Designing a minibinder against acyl carrier protein

The binder covers a largely acidic surface of a chordate acyl carrier protein, where a helix displays leucine, valine and methionine among aspartates and glutamates, and the flanking loops add further negative charge.

Target sequence: LPLQVSGTFLQFVRHSSGEPLSLDSIKERVLYVLKLYDKIDPEKLTVNSHFMKDLGLDSLDQVEIIMAMEDEFGFEIPDHEAEKLMCPQEIVDYVADRHDVYE

Starting binder, 65 residues: MPSETFRRLLYRYRRLRFRYDIVTDYLRARGADSRSARKARRLQRRIEVKLRAAEREMRRLARQQ

A model of the two together, with the target as the first chain:
């Protein structure tokens, strides 16, 4: 039986159906996308692994990763911003900034 | 006067073109049938599909003036 939510309950912050984005969920999705990339060794992948220095990726890989993130999160990353995203944590921070939680 | 939609498509096109050129330069520096070249060509095709879609929409909007 579906539970009907009263109007008084709706005055509080909603946490029930529809999942709000969180830093943890953004991190999970970023790491998931990166684990699908065949040049990344999953055992070397952490949120702080540098794409070039630690994972051995090049500029072509950067283009592909940025496009995969745009597809995953449904927005476009300007090239000037994309050039600065060198580890998964920086992508997580960028995505968090772009979501409506700040607007 | 160009619409907001046309302007957003133009920016999308320019971004995709820049990325396309990166991949093209990568391919010019490489031999014909390496694994890296095959991956680069797949990426180039993905970019090309998006470029053609943006171009078609820009042409459609320009004809509505």
């Amino acid at each position: 039986l579906p539970l009907q939510v009263s109007g008084t309950f709706l005055q509080f912050v909603r946490h029930s159906s529809g999942e709000p984005l969180s830093l943890d969920s953004i991190k999970e999705r970023v790491l998931y996308v990166l684990k699908l990339y065949d040049k990344i060794d999953p055992e070397k992948l952490t949120v702080n692994s540098h794409f070039m220095k630690d994972l051995g990726l090049d500029s072509l890989d950067q283009v592909e990763i940025i496009m995969a993130m745009e597809d995953e999160f449904g927005f476009e990353i300007p090239d000037h911003e994309a050039e600065k995203l060198m580890c998964p944590q920086e992508i997580v921070d960028y995505v968090a900034d772009r979501h409506d939680v700040y607007e | 006067m160009p619409s907001e939609t046309f302007r957003r498509l133009l920016y999308r096109y320019r971004r995709l073109r820049f990325r396309y050129d990166i991949v093209t330069d990568y391919l010019r520096a490489r031999g014909a049938d390496s694994r890296s070249a095959r991956k680069a060509r797949r990426l180039q095709r993905r970019i090309e599909v998006k470029l053609r879609a943006a171009e078609r929409e820009m042409r459609r909007l320009a004809r509505q003036q």

All structures and binding changes described here are computed predictions, not experimental observations. Each trial modifies the best design so far, called the incumbent, and every substitution is in the binder.

Trial 1 makes Val23Met, Leu43His and Lys50Arg, which together weaken predicted binding. The changes span both binder helices, but neither the start nor the variant docks reliably, so contacts cannot explain the difference.

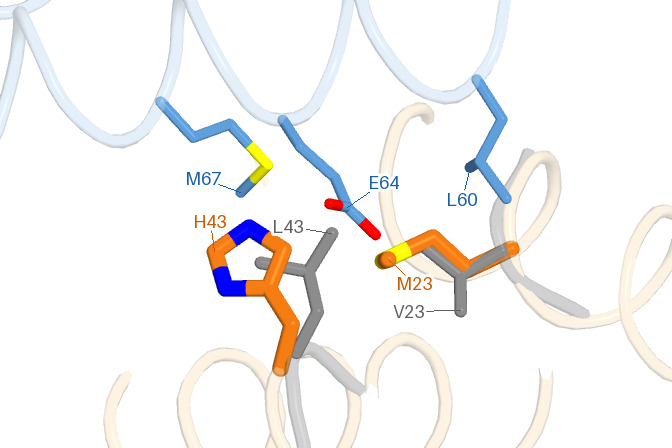
Leu43His and Val23Met near target Leu60, Glu64 and Met67, with old side chains in gray, new ones in orange and target residues in blue. In every panel, a dashed line is a polar contact in that particular model; the discussion ignores those that don't recur across predictions.

Once Ile22Val, Val23Leu and Tyr26Ile are in place in trial 2, the binder is predicted to hold the target more loosely. This reshuffling of hydrophobic side chains on the first helix still yields no dependable interface to interpret.

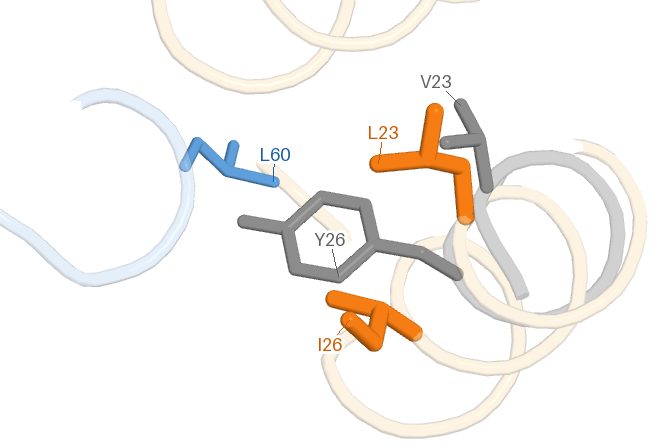
Tyr26Ile and Val23Leu near target Leu60.

Should Arg12Tyr and Arg19Gln be made, as in trial 3, recognition is expected to deteriorate. Losing positive charge from the first helix may be costly against an acidic target, though the binder's placement remains uncertain.

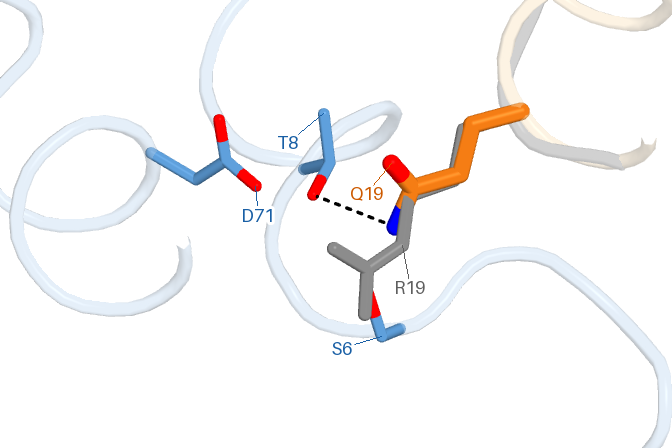
Arg19Gln with target Ser6, Thr8 and Asp71.

Computationally, the trial 4 binder carrying Ile22Leu, Leu43Met and Arg46Phe compares unfavorably with the incumbent. Again there is no settled geometry to explain why, and the starting design stays.

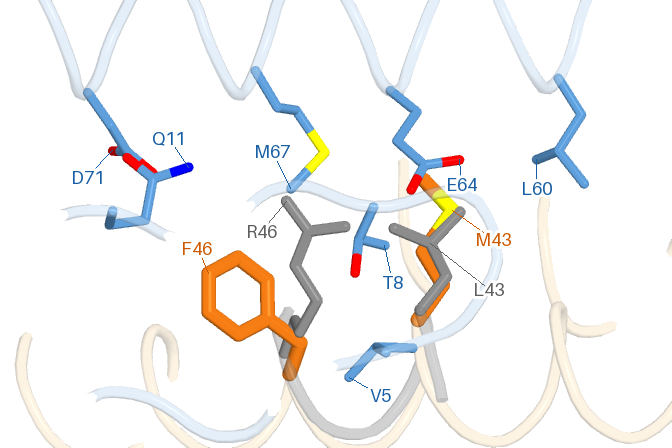
Leu43Met and Arg46Phe with target residues including Leu60, Glu64 and Met67.

Trial 5 makes Arg15Leu and Ile22Phe, which together strengthen predicted binding. The previously unplaced binder now docks, with its Leu15 against target Glu76 and its Phe22 on target Ser59 and Val63. These nonpolar side chains plausibly seat the first helix, though their contributions cannot be separated. Both are carried forward.

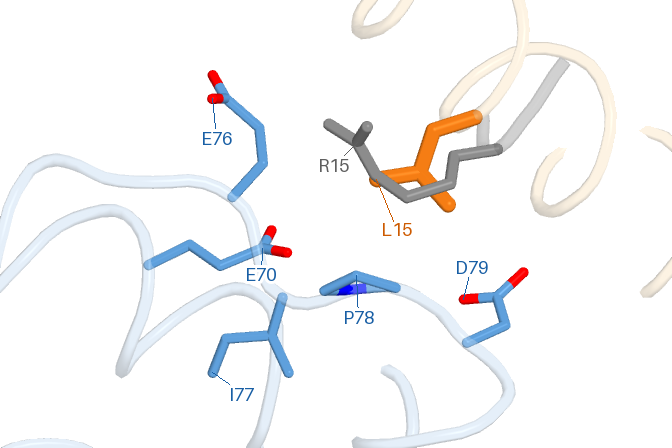
Arg15Leu with target Glu70, Glu76, Ile77, Pro78 and Asp79.

Once Arg19Phe is introduced in trial 6, modelled binding is far looser. Binder Arg19 lies against target Val63 and Met67, forms salt bridges with Glu70 and Asp79, and hydrogen bonds to the Ile77 backbone. Phenylalanine can supply none of those polar interactions, which probably explains why the variant loses its defined position.

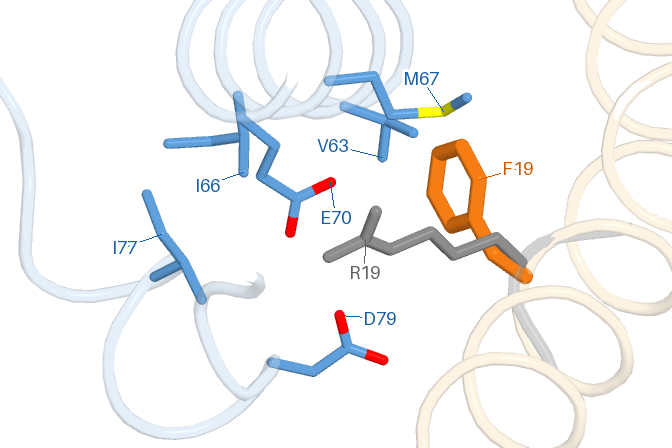
Arg19Phe overlaid on the incumbent's pose, near target Met67, Glu70, Ile77 and Asp79.

Should Arg12His and Tyr26Val be made, as in trial 7, predicted recognition deteriorates sharply. In the incumbent, Arg12 forms a salt bridge with target Glu76, while Tyr26 hydrogen bonds to target Asp58 and rests on Leu60. The variant has no reliable placement, and either shorter side chain could be responsible.

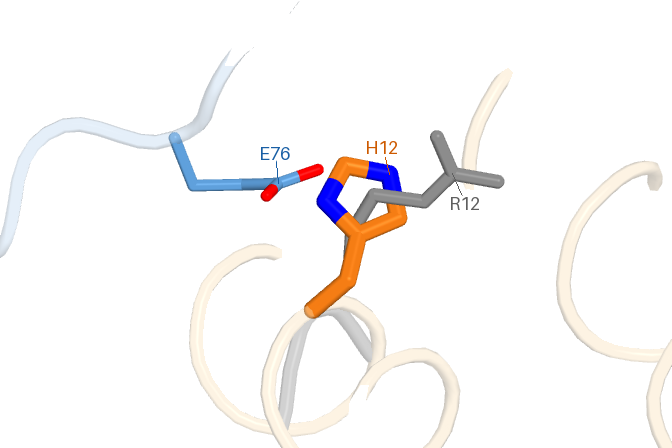
Arg12His overlaid on the incumbent's pose, near target Glu76.

Computationally, the trial 8 binder carrying Arg12Gln, Arg19Lys and Ile47Lys fares far worse than the incumbent and no longer docks convincingly. It removes a charge facing target Glu76, replaces the branched hydrogen-bonding head of binder Arg19, and puts a charge where binder Ile47 meets target Met67. Any of these may contribute.

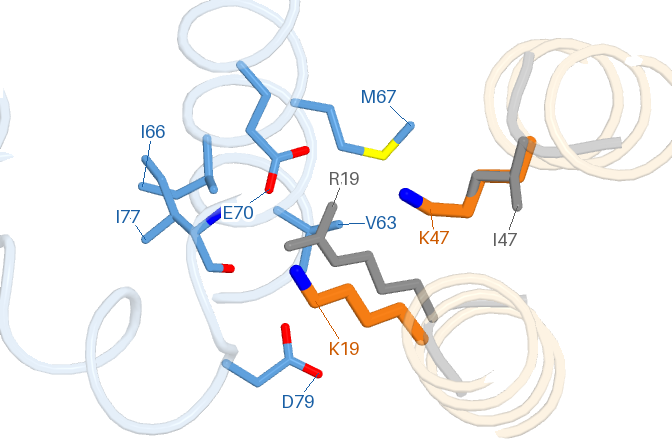
Arg19Lys and Ile47Lys overlaid on the incumbent's pose, near target Met67, Glu70 and Asp79.

Trial 9 makes Leu15Val, which greatly weakens predicted binding. Leucine leans on target Glu76, whereas valine leaves the binder's position uncertain. Hydrophobicity alone appears insufficient here, perhaps because valine has less reach and is less suited to a helix.

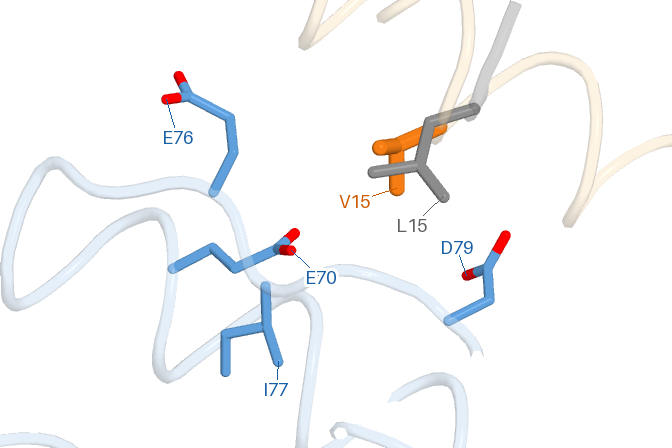
Leu15Val with target Glu70, Glu76, Ile77 and Asp79.

Once Lys39Gln is introduced in trial 10, the binder is predicted to hold the target far more tightly. The lysine, on the second helix, forms a salt bridge with target Asp38. Glutamine instead hydrogen bonds to the target's Tyr37, Lys39, Asp61 and Glu64 and lies against its Leu60, while binder Tyr26 gains packing on target Asp58. An amide both donates and accepts hydrogen bonds, which likely suits this patch of mixed charge. The variant becomes the incumbent.

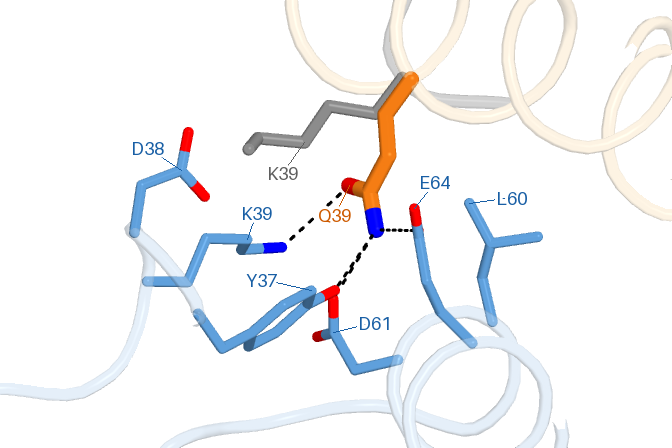
Binder Lys39Gln with target Tyr37, Asp38, Lys39, Leu60, Asp61 and Glu64.

Should Arg30Asn be made, as in trial 11, recognition is expected to continue about unaltered. Arg30, in the binder's loop, only grazes target Asp58, and asparagine makes no lasting contact. Binder Phe22 gains packing on target Leu60 as binder Tyr26 loses its packing on target Asp58. The position seems peripheral, and the incumbent keeps arginine.

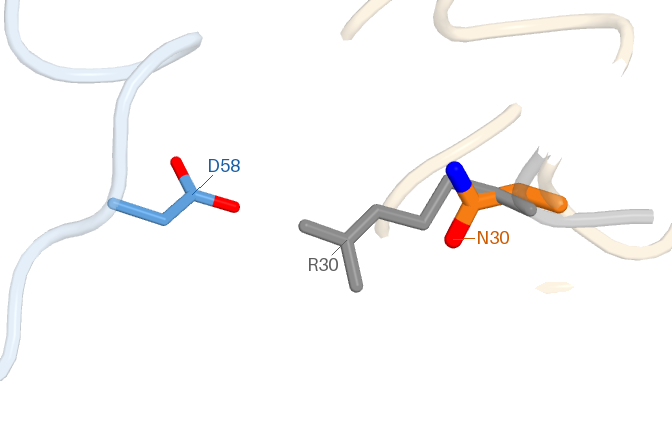
Arg30Asn with target Asp58.

Computationally, the trial 12 binder carrying Leu15Phe and Lys50Ala compares very unfavorably with the incumbent. Binder Leu15 fits against target Glu76 and Asp79, and binder Lys50 lies along target Met67 and pairs with Asp71. The variant cannot be placed with confidence, possibly through crowding by the ring, loss of the salt bridge, or both.

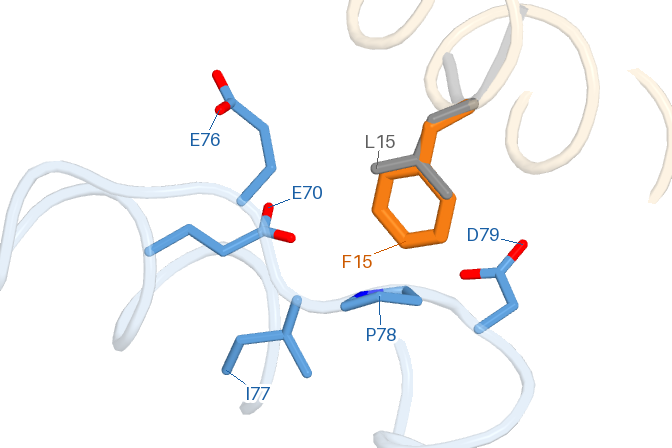
Leu15Phe overlaid on the incumbent's pose, near target Glu76, Pro78 and Asp79.

Trial 13 makes Ala40Tyr, which greatly weakens predicted binding. The alanine, on the second helix, sits directly against target Leu60. With tyrosine no clear docking remains, suggesting that there is little room for a large ring.

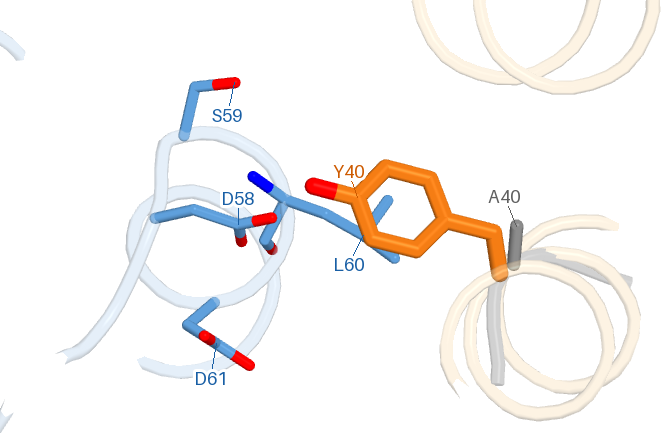
Ala40Tyr overlaid on the incumbent's pose, near target Asp58, Ser59, Leu60 and Asp61.

Once Tyr11Trp and Leu16Lys are in place in trial 14, modelled binding is far looser. Tyr11, on the binder's first helix, only brushes target Glu76 and Pro78, while tryptophan packs against both. Binder position 16 trades a faint touch on target Met67 for a salt bridge with Glu76. These apparent gains do not explain the result, and neither substitution is kept.

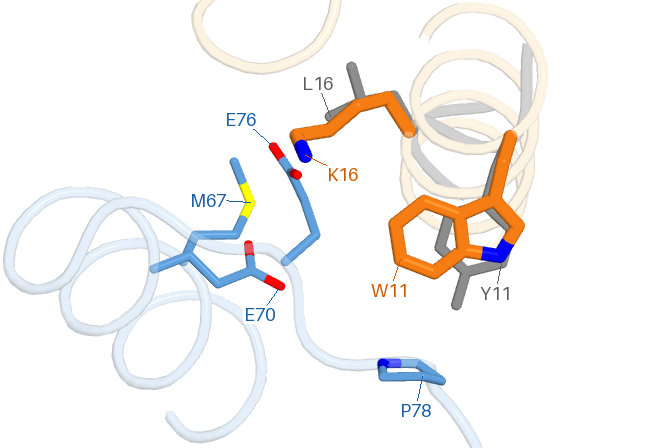
Tyr11Trp and Leu16Lys with target Met67, Glu70, Glu76 and Pro78.

Should Tyr26Arg be made, as in trial 15, predicted recognition deteriorates sharply. Tyrosine hydrogen bonds to target Asp58 and covers both it and Leu60, whereas arginine leaves the binder without a settled position. Complementary charge apparently cannot replace an aromatic ring with a polar tip.

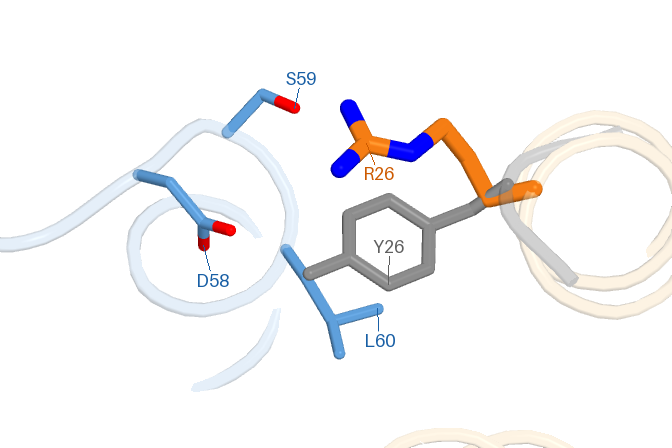
Tyr26Arg overlaid on the incumbent's pose, near target Asp58, Ser59 and Leu60.

Computationally, the trial 16 binder carrying Arg12Lys, Ser36Lys and Arg42Glu compares favorably with the incumbent. Where binder Ser36 scarcely reaches target Leu60, Lys36 forms salt bridges with target Asp58 and Asp61. Binder Lys12 still rests on target Glu76 but lacks the salt bridge, and position 42 has no steady contact before or after. Binder Gln39 also loses its hydrogen bond to target Lys39. The new salt bridges may outweigh these losses, but no substitution is tested alone. All three are kept.

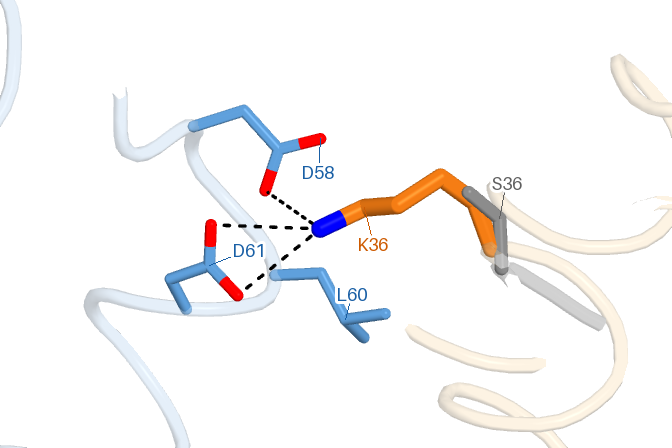
Ser36Lys with target Asp58, Leu60 and Asp61.

The best design overall combines Arg12Lys, Arg15Leu, Ile22Phe, Ser36Lys, Lys39Gln and Arg42Glu. It is predicted to bind far better than the start, through a confidently modelled interface.

Final sequence: MPSETFRRLLYKYRLLRFRYDFVTDYLRARGADSRKARQARELQRRIEVKLRAAEREMRRLARQQ

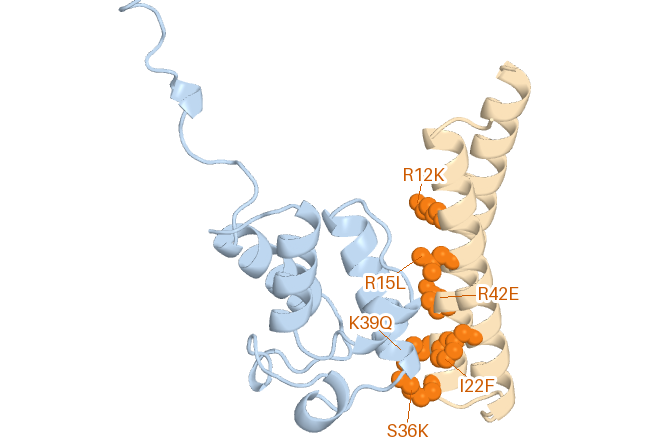
The final complex, with the target in pale blue, the binder in pale orange and side chains that differ from the start as orange spheres.

The predictions favor a binder that covers the target's hydrophobic Leu60, Val63 and Met67 with closely fitting side chains of its own: aromatic Phe22 and Tyr26, small Ala40, and aliphatic Leu43 and Ile47. They also favor leucine at binder position 15, against target Glu76 and Asp79, and glutamine at position 39, hydrogen bonding to target Tyr37, Asp61 and Glu64.

Around this center, they favor positive side chains that meet particular target carboxylates. Binder Arg19, reaching target Glu70 and Asp79, has the most direct support. The final model also pairs binder Arg8, Arg46 and Lys50 with target Glu76, Glu64 and Asp71 respectively, and binder Lys36 with target Asp58 and Asp61. Positive charge is not favored everywhere, however: the single substitutions argue against arginine at binder position 26 and lysine at 39, as well as valine at 15, phenylalanine at 19 and a bulky ring at 40.